The target was the ATP synthase epsilon chain from Bacilli.

Target sequence: MKLKIVSPMGQFFEGEVEGFVINTKEGQQTVLEEHIDCLSFFDYSEISILDAVASDPIFVALGYLHLVQNEANIMAQFASTDAEQAERIFERLNKRKQTESRRSDDKRIF

Starting minibinder sequence: GVLSYRIISAGGRYLFELRFRDEDGRRVIIRVPFDRDGNPLVFPFDENFRPVPVSEEMEEEAIRIARELRRQQ

The predicted pose of the binder on its target:
Amino acid sequence: MKLKIVSPMGQFFEGEVEGFVINTKEGQQTVLEEHIDCLSFFDYSEISILDAVASDPIFVALGYLHLVQNEANIMAQFASTDAEQAERIFERLNKRKQTESRRSDDKRIF
Amino acid sequence: GVLSYRIISAGGRYLFELRFRDEDGRRVIIRVPFDRDGNPLVFPFDENFRPVPVSEEMEEEAIRIARELRRQQ
């Protein structure tokens, strides 16, 4: 199956994989070929790529998984192979997101 | 301003894809997902779905339009 991981800094990963494991707000999902189409959101997740060669985990923050026709597209505000960096960035971004959303919802008119 | 939009949905979740033309005439695609708490994220791309920067004004307009579309659902 094709997996793409993209952030505002650019394309982080693109390749054919046997599958991957991701933690979304619905829980841990193991995605293989023949997985049903889905749209799932995540706050922070390790992504473990399932292939014949052990791959380093990828860490993503604040985004979504969109799976359609055996192509998985992961869009994240931040992606990295450095777990400590990803966790620090996630906490900073998550605080900003929550503050802006509450203020926007309370005070903005469409 | 916005040229067109489409709505991607699954399981009661929505991803709004908005197409804009910037002042240079280039097309920009902005995807705005909303989580269950109603918090938007903004993902701007060029026509080849490569990440591109956009102005804060364009991000705010994209969120405004996406919130209106979400309310109509």
């Amino acid at each position: 199956m094709k997996l793409k991981i993209v952030s505002p800094m650019g394309q982080f990963f693109e390749g054919e994989v046997e599958g991957f494991v991701i933690n979304t707000k619905e829980g841990q999902q193991t995605v293989l070929e023949e997985h049903i189409d889905c749209l799932s959101f995540f706050d922070y997740s390790e992504i473990s790529i399932l292939d014949a060669v052990a791959s380093d985990p990828i860490f993503v923050a604040l985004g979504y998984l969109h799976l359609v026709q055996n192509e998985a597209n992961i869009m994240a505000q931040f992606a990295s192979t450095d777990a400590e960096q990803a966790e620090r960035i996630f906490e900073r971004l998550n605080k900003r997101k929550q503050t802006e959303s509450r203020r926007s919802d309370d005070k903005r008119i469409f | 301003g916005v040229l067109s939009y489409r709505i991607i949905s699954a399981g009661g979740r929505y991803l709004f894809e908005l197409r804009f033309r910037d002042e240079d005439g280039r097309r920009v695609i902005i995807r705005v997902p909303f989580d269950r708490d109603g918090n938007p994220l903004v993902f701007p791309f060029d026509e080849n779905f490569r990440p591109v920067p956009v102005s804060e004004e364009m991000e705010e307009e994209a969120i405004r339009i996406a919130r209106e579309l979400r309310r109509q659902q």

All structures and binding outcomes described here were computed, and none was measured.

## Trial 1: Y14R/L41N

The starting design served as the first template, the design to which edits were applied. Binder Y14, on strand 2, only grazed target L39 and F41, while binder L41, on strand 4, rested against target L62 and K97. Y14R/L41N made predicted binding much weaker and was dropped. The variant could not be placed reliably on the target. Trading hydrophobic side chains for polar ones may have disturbed the interface or the binder's own sheet, but the edits' effects could not be separated.

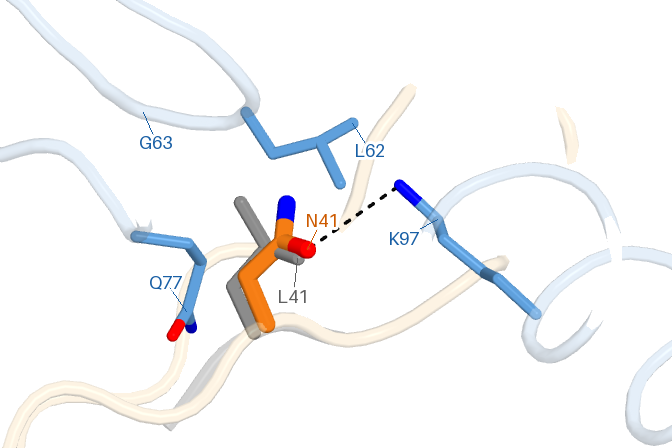
L41N is shown with the old side chain in gray, the new one in orange, and target L62, G63, Q77 and K97 in blue. Throughout, dashed lines are the polar contacts of just the one model drawn; the text counts only contacts that most of the models share.

## Trial 2: L41V

L41V shortened the binder leucine that lay against target L62 and K97. In this variant, the binder's modelled hold on the target was far weaker, and the template kept L41. No dependable binding arrangement emerged. Since valine is also hydrophobic, the position probably needed leucine's reach or shape as well.

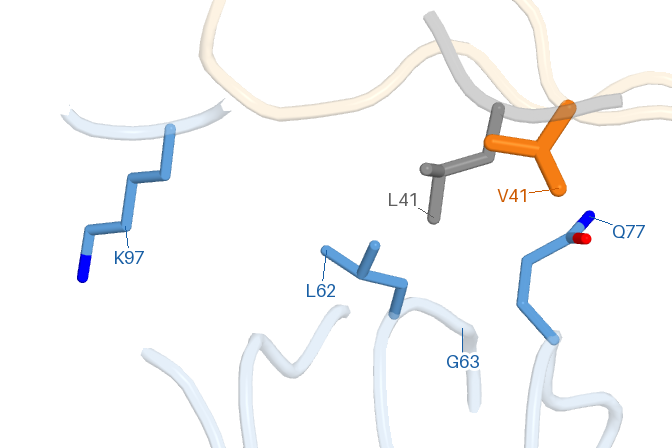
L41V is shown with target L62, G63, Q77 and K97.

## Trial 3: F43L

F43L removed an aromatic ring on binder strand 4 that nestled among target Y64, M75, A76 and Q77. Against the target, the variant was predicted to perform worse than the template, and it was set aside. Its position in the complex was uncertain. Leucine remained hydrophobic but likely filled this site less well than a broad, flat ring.

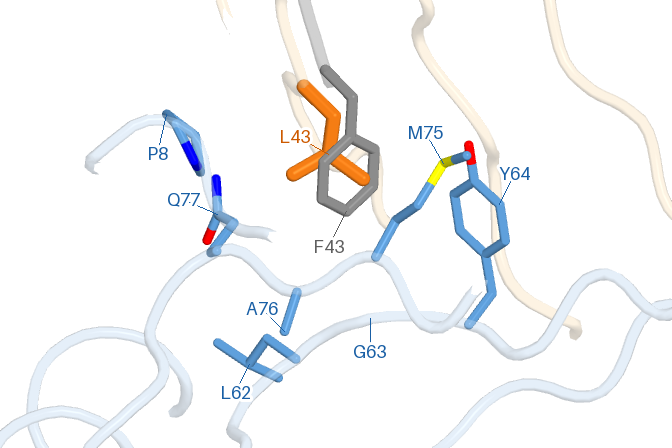
F43L is shown with target residues including Y64, M75, A76 and Q77.

## Trial 4: F43H

F43H put a different ring where binder F43 met target Y64, M75, A76 and Q77. The edit was strongly unfavorable for computed binding, so F43 stayed. There was no trustworthy complex to inspect. Histidine is smaller and more polar than phenylalanine, which suggested that the site needed hydrophobic bulk and that a ring alone was insufficient.

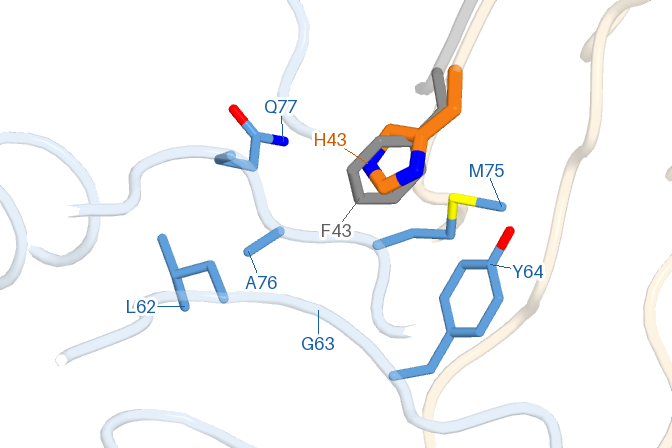
F43H is shown amid target L62, G63, Y64, M75, A76 and Q77.

## Trial 5: R71W

R71W changed a residue on the binder's helix that had no consistent contact with the target. With R71W, the predictions suggested, the binder might well bind about as before, and the template was unchanged. W71 found no lasting partner either, so its large hydrophobic surface presumably added nothing to the interface.

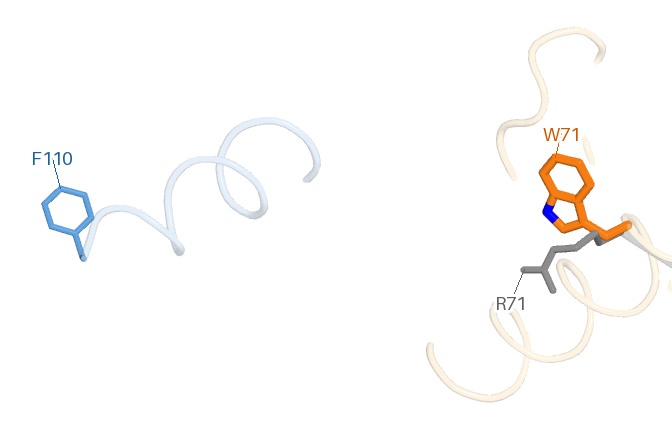
R71W is shown with target F110.

## Trial 6: E68D

E68D shortened an acidic side chain on the same helix, again one with no regular target contact. It made essentially no difference to predicted binding and was not carried forward. D68 also stayed out of the interface, where a small change that preserved the charge probably mattered little.

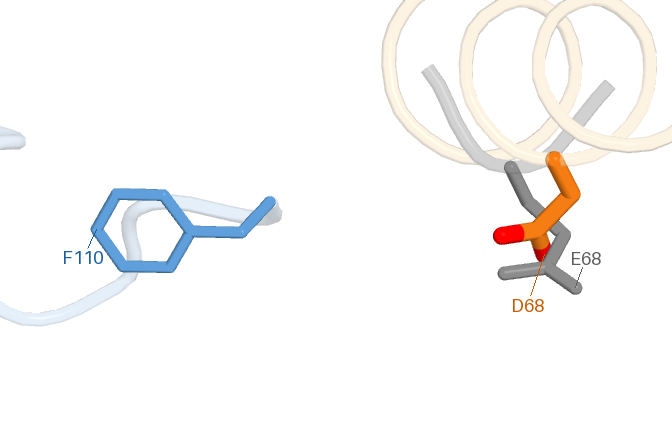
E68D is shown with target F110.

## Trial 7: A10I

A10I enlarged a side chain on binder strand 1 that touched target C38. In this variant, the binder's computed hold on the target was stronger, and it became the template. I10 kept the contact with target C38 and also reached target L39. The likely benefit was extra hydrophobic packing, from a β-branched residue that also suits a strand.

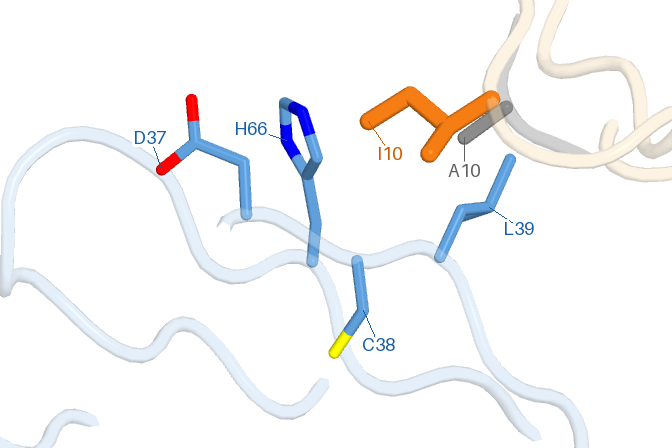
A10I is shown with target D37, C38, L39 and H66.

## Trial 8: Y14R/F43Y

Binder Y14 brushed target L39 and F41, and binder F43 sat against target Y64, M75, A76 and Q77. The Y14R/F43Y variant performed far worse than the template in the predictions and was discarded. No convincing placement on the target was found. Burying tyrosine's hydroxyl may have been costly, but arginine at position 14 could equally have been responsible, as neither edit was tried alone.

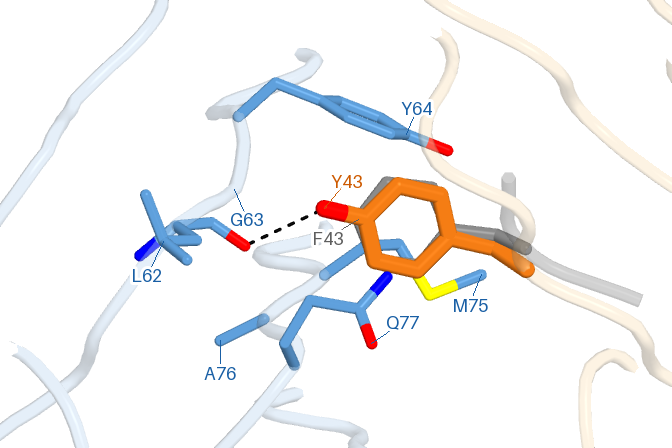
F43Y is shown with target L62, G63, Y64, M75, A76 and Q77.

## Trial 9: R31H

R31H replaced an arginine on binder strand 3 that only skimmed target Y64 and H66. The edit was favorable for modelled binding and joined A10I in the template. H31 both packed against target Y64 and hydrogen-bonded to it, while binder P33 lost its contact with that tyrosine. A compact ring with polar nitrogens probably matched the tyrosine's ring and hydroxyl better than a long, flexible arginine did.

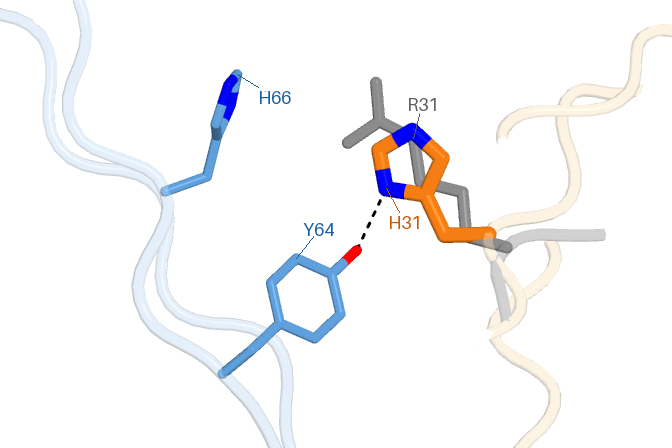
R31H is shown with target Y64 and H66.

## Trial 10: H31F/F45Y

Binder H31 lay against target Y64 and hydrogen-bonded to it, and binder F45, on strand 4, leaned on target M75. With H31F/F45Y, the binder was expected to bind much less avidly, so neither edit was kept. F31 made only glancing contact with target Y64, which binder P33 touched again. Y45 retained target M75 and added target V6. Loss of the hydrogen bond was a plausible cause, although a penalty from the new hydroxyl at position 45 could not be excluded.

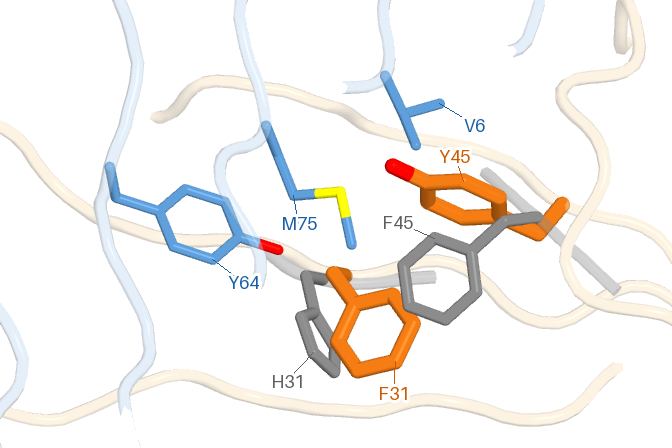
H31F/F45Y is shown with target V6, Y64 and M75.

## Trial 11: I10A

I10A restored the original alanine on binder strand 1, where the template's isoleucine now touched target D37, C38 and L39. It made predicted binding much weaker, and I10 was retained. A10 scarcely reached target L39. Binder R13 also lost its contact with that leucine, while binder P33 regained target Y64. The reversal supported the idea that position 10 needed enough bulk to cover this patch.

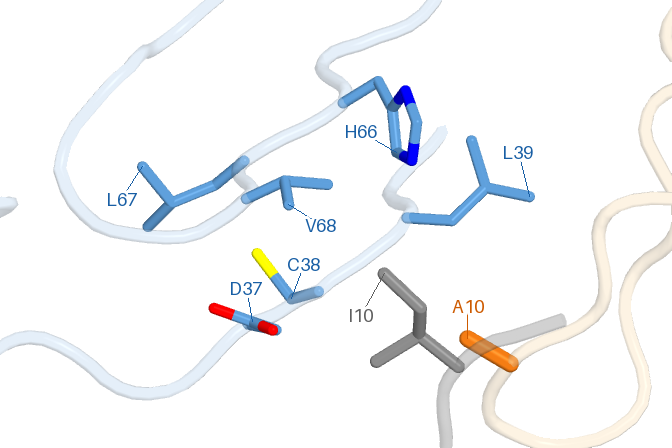
I10A is shown with target D37, C38, L39, H66, L67 and V68.

## Trial 12: R13N/P33N

Binder R13, on strand 2, formed a salt bridge with target E26 and lay along target E26, L39 and F41. Binder P33, on strand 3, touched target F41. In the R13N/P33N variant, the binder's predicted hold was stronger, and both edits entered the template.

N13 hydrogen-bonded to target E26 and to the backbone of target L39, still packing against target L39 and F41. N33 kept the contact with target F41. Elsewhere, binder L15 gained target F41, and binder loop residues F49 and P51 gained target I74 and M75, respectively. Binder L41 lost target L62, and binder P51 lost target G10. The short amide's hydrogen bonds may have outweighed the salt bridge, and removing a proline may have relaxed the strand, but neither edit could be credited alone.

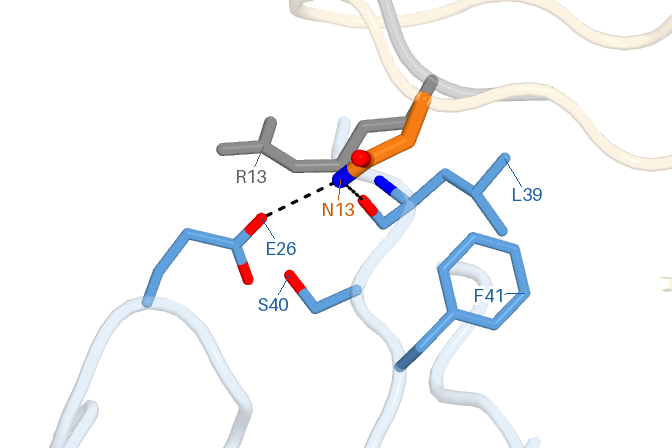
R13N is shown with target E26, L39, S40 and F41.

## Trial 13: N13F

N13F removed the binder amide that hydrogen-bonded to target E26 and the target L39 backbone while resting on target L39 and F41. Against the target, the variant was computed to perform far worse than the template, which kept N13. How it would sit on the target was unresolved. Phenylalanine's side chain cannot make those hydrogen bonds, and its ring may also have crowded the site.

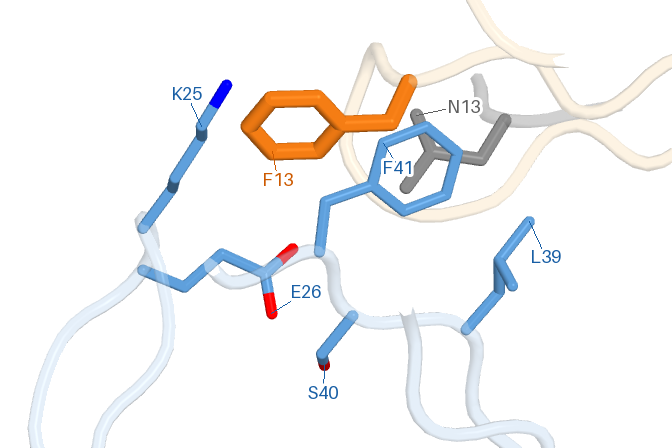
N13F is shown with target K25, E26, L39, S40 and F41.

## Trial 14: F45E

F45E introduced a negative charge on binder strand 4, where F45 touched target M75. The edit was highly unfavorable for predicted binding and was dropped. E45 still touched target M75, but the binder shifted: its I10, L15 and H31 lost their packing against target D37, F41 and Y64, respectively. A carboxylate was probably a poor partner for the nonpolar methionine, and the shift seemed to spread the cost across the interface.

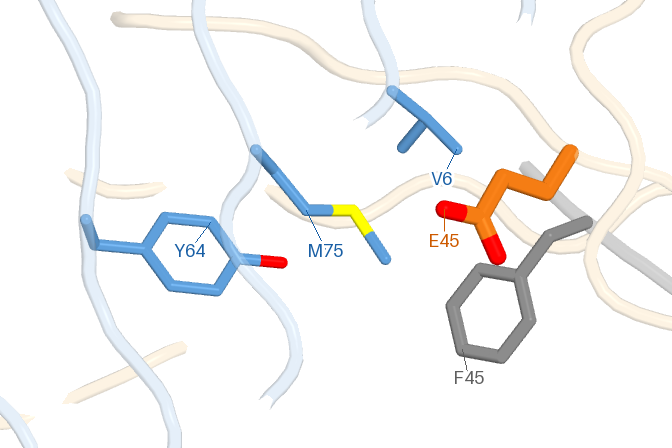
F45E is shown with target V6, Y64 and M75.

## Trial 15: F43T/P51E

Binder F43 was now surrounded by target G63, Y64, M75, A76 and Q77, and binder loop residue P51 lay against target V6, S7, P8 and M75. With F43T/P51E, the predictions indicated, the binder might well bind far less avidly, and the template stood. No reliable complex was obtained. Both edits put polar side chains at largely nonpolar contacts, so either or both could have caused the loss.

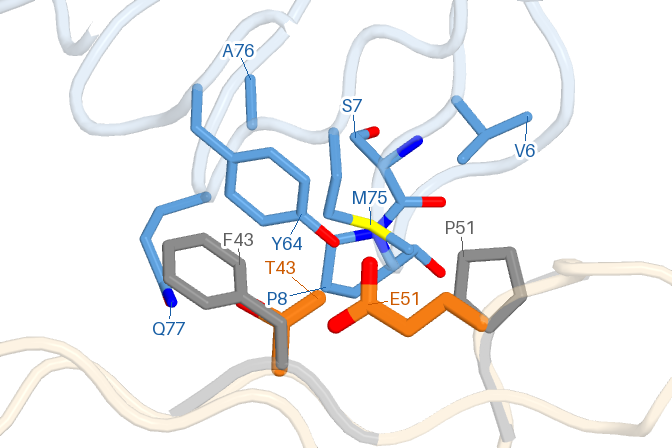
F43T/P51E is shown laid onto the template's pose, with target V6, S7, P8, Y64, M75, A76 and Q77.

## Trial 16: I10P

I10P placed a proline in binder strand 1, where I10 covered target D37, C38 and L39. It made modelled binding much weaker and was not kept. P10 touched only target L39, while binder F49 lost target K4 and binder P51 lost target M75. Like alanine, proline probably lacked the reach for this patch, and its constrained backbone and missing amide hydrogen may also have distorted the strand.

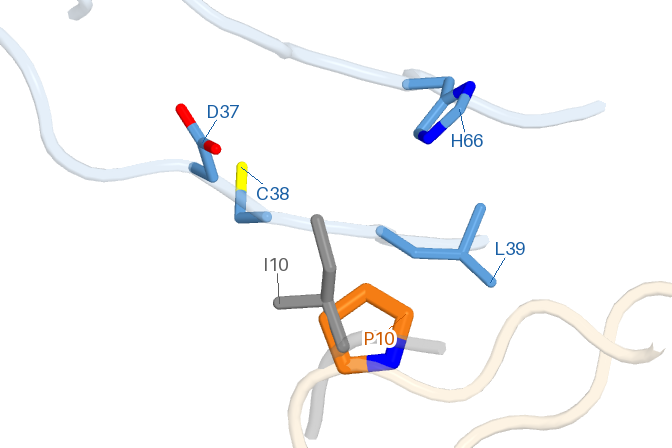
I10P is shown with target D37, C38, L39 and H66.

## Final design

The best design overall was A10I/R13N/R31H/P33N. It was predicted to bind far better than the starting design, and its interface was modelled with confidence.

Final sequence: GVLSYRIISIGGNYLFELRFRDEDGRRVIIHVNFDRDGNPLVFPFDENFRPVPVSEEMEEEAIRIARELRRQQ

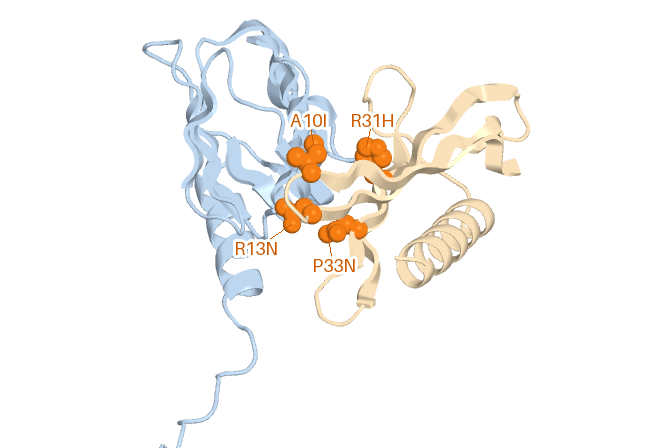
The whole final complex is shown with the target in pale blue, the binder in pale orange, and the A10I/R13N/R31H/P33N side chains as orange spheres.

## What the target wanted from a binder

The predictions favored hydrophobic packing around target M75. Phenylalanine was preferred at binder position 43, against target G63, Y64 and M75 to Q77, and at position 45, against target M75. Binder F49 and P51 extended this patch toward target V6, and binder V42 made a backbone hydrogen bond to target Q77. Binder I8 covered target H66, and binder L15 met target L39, F41 and Y64. None of these supporting residues was edited alone. Leucine was also preferred to valine at binder position 41, though the final contacts did not explain why.

Toward target D37 to L39, the predictions favored a bulky aliphatic residue, isoleucine, at binder position 10. They also favored compact polar residues that could both pack and hydrogen-bond: binder H31 for target Y64, and binder N13 for target E26 and the target L39 backbone. Binder N33 lay against target F41, but its own contribution was not isolated.

The predictions disfavored alanine or proline at binder position 10, phenylalanine at 13, smaller or more polar side chains at 43, and a negative charge at 45. Y14R, H31F, L41N, F43Y, F43T, F45Y and P51E appeared only in unfavorable pairs, so they remained suspect without individual proof. The helix edits at 68 and 71, outside the interface, brought no predicted gain.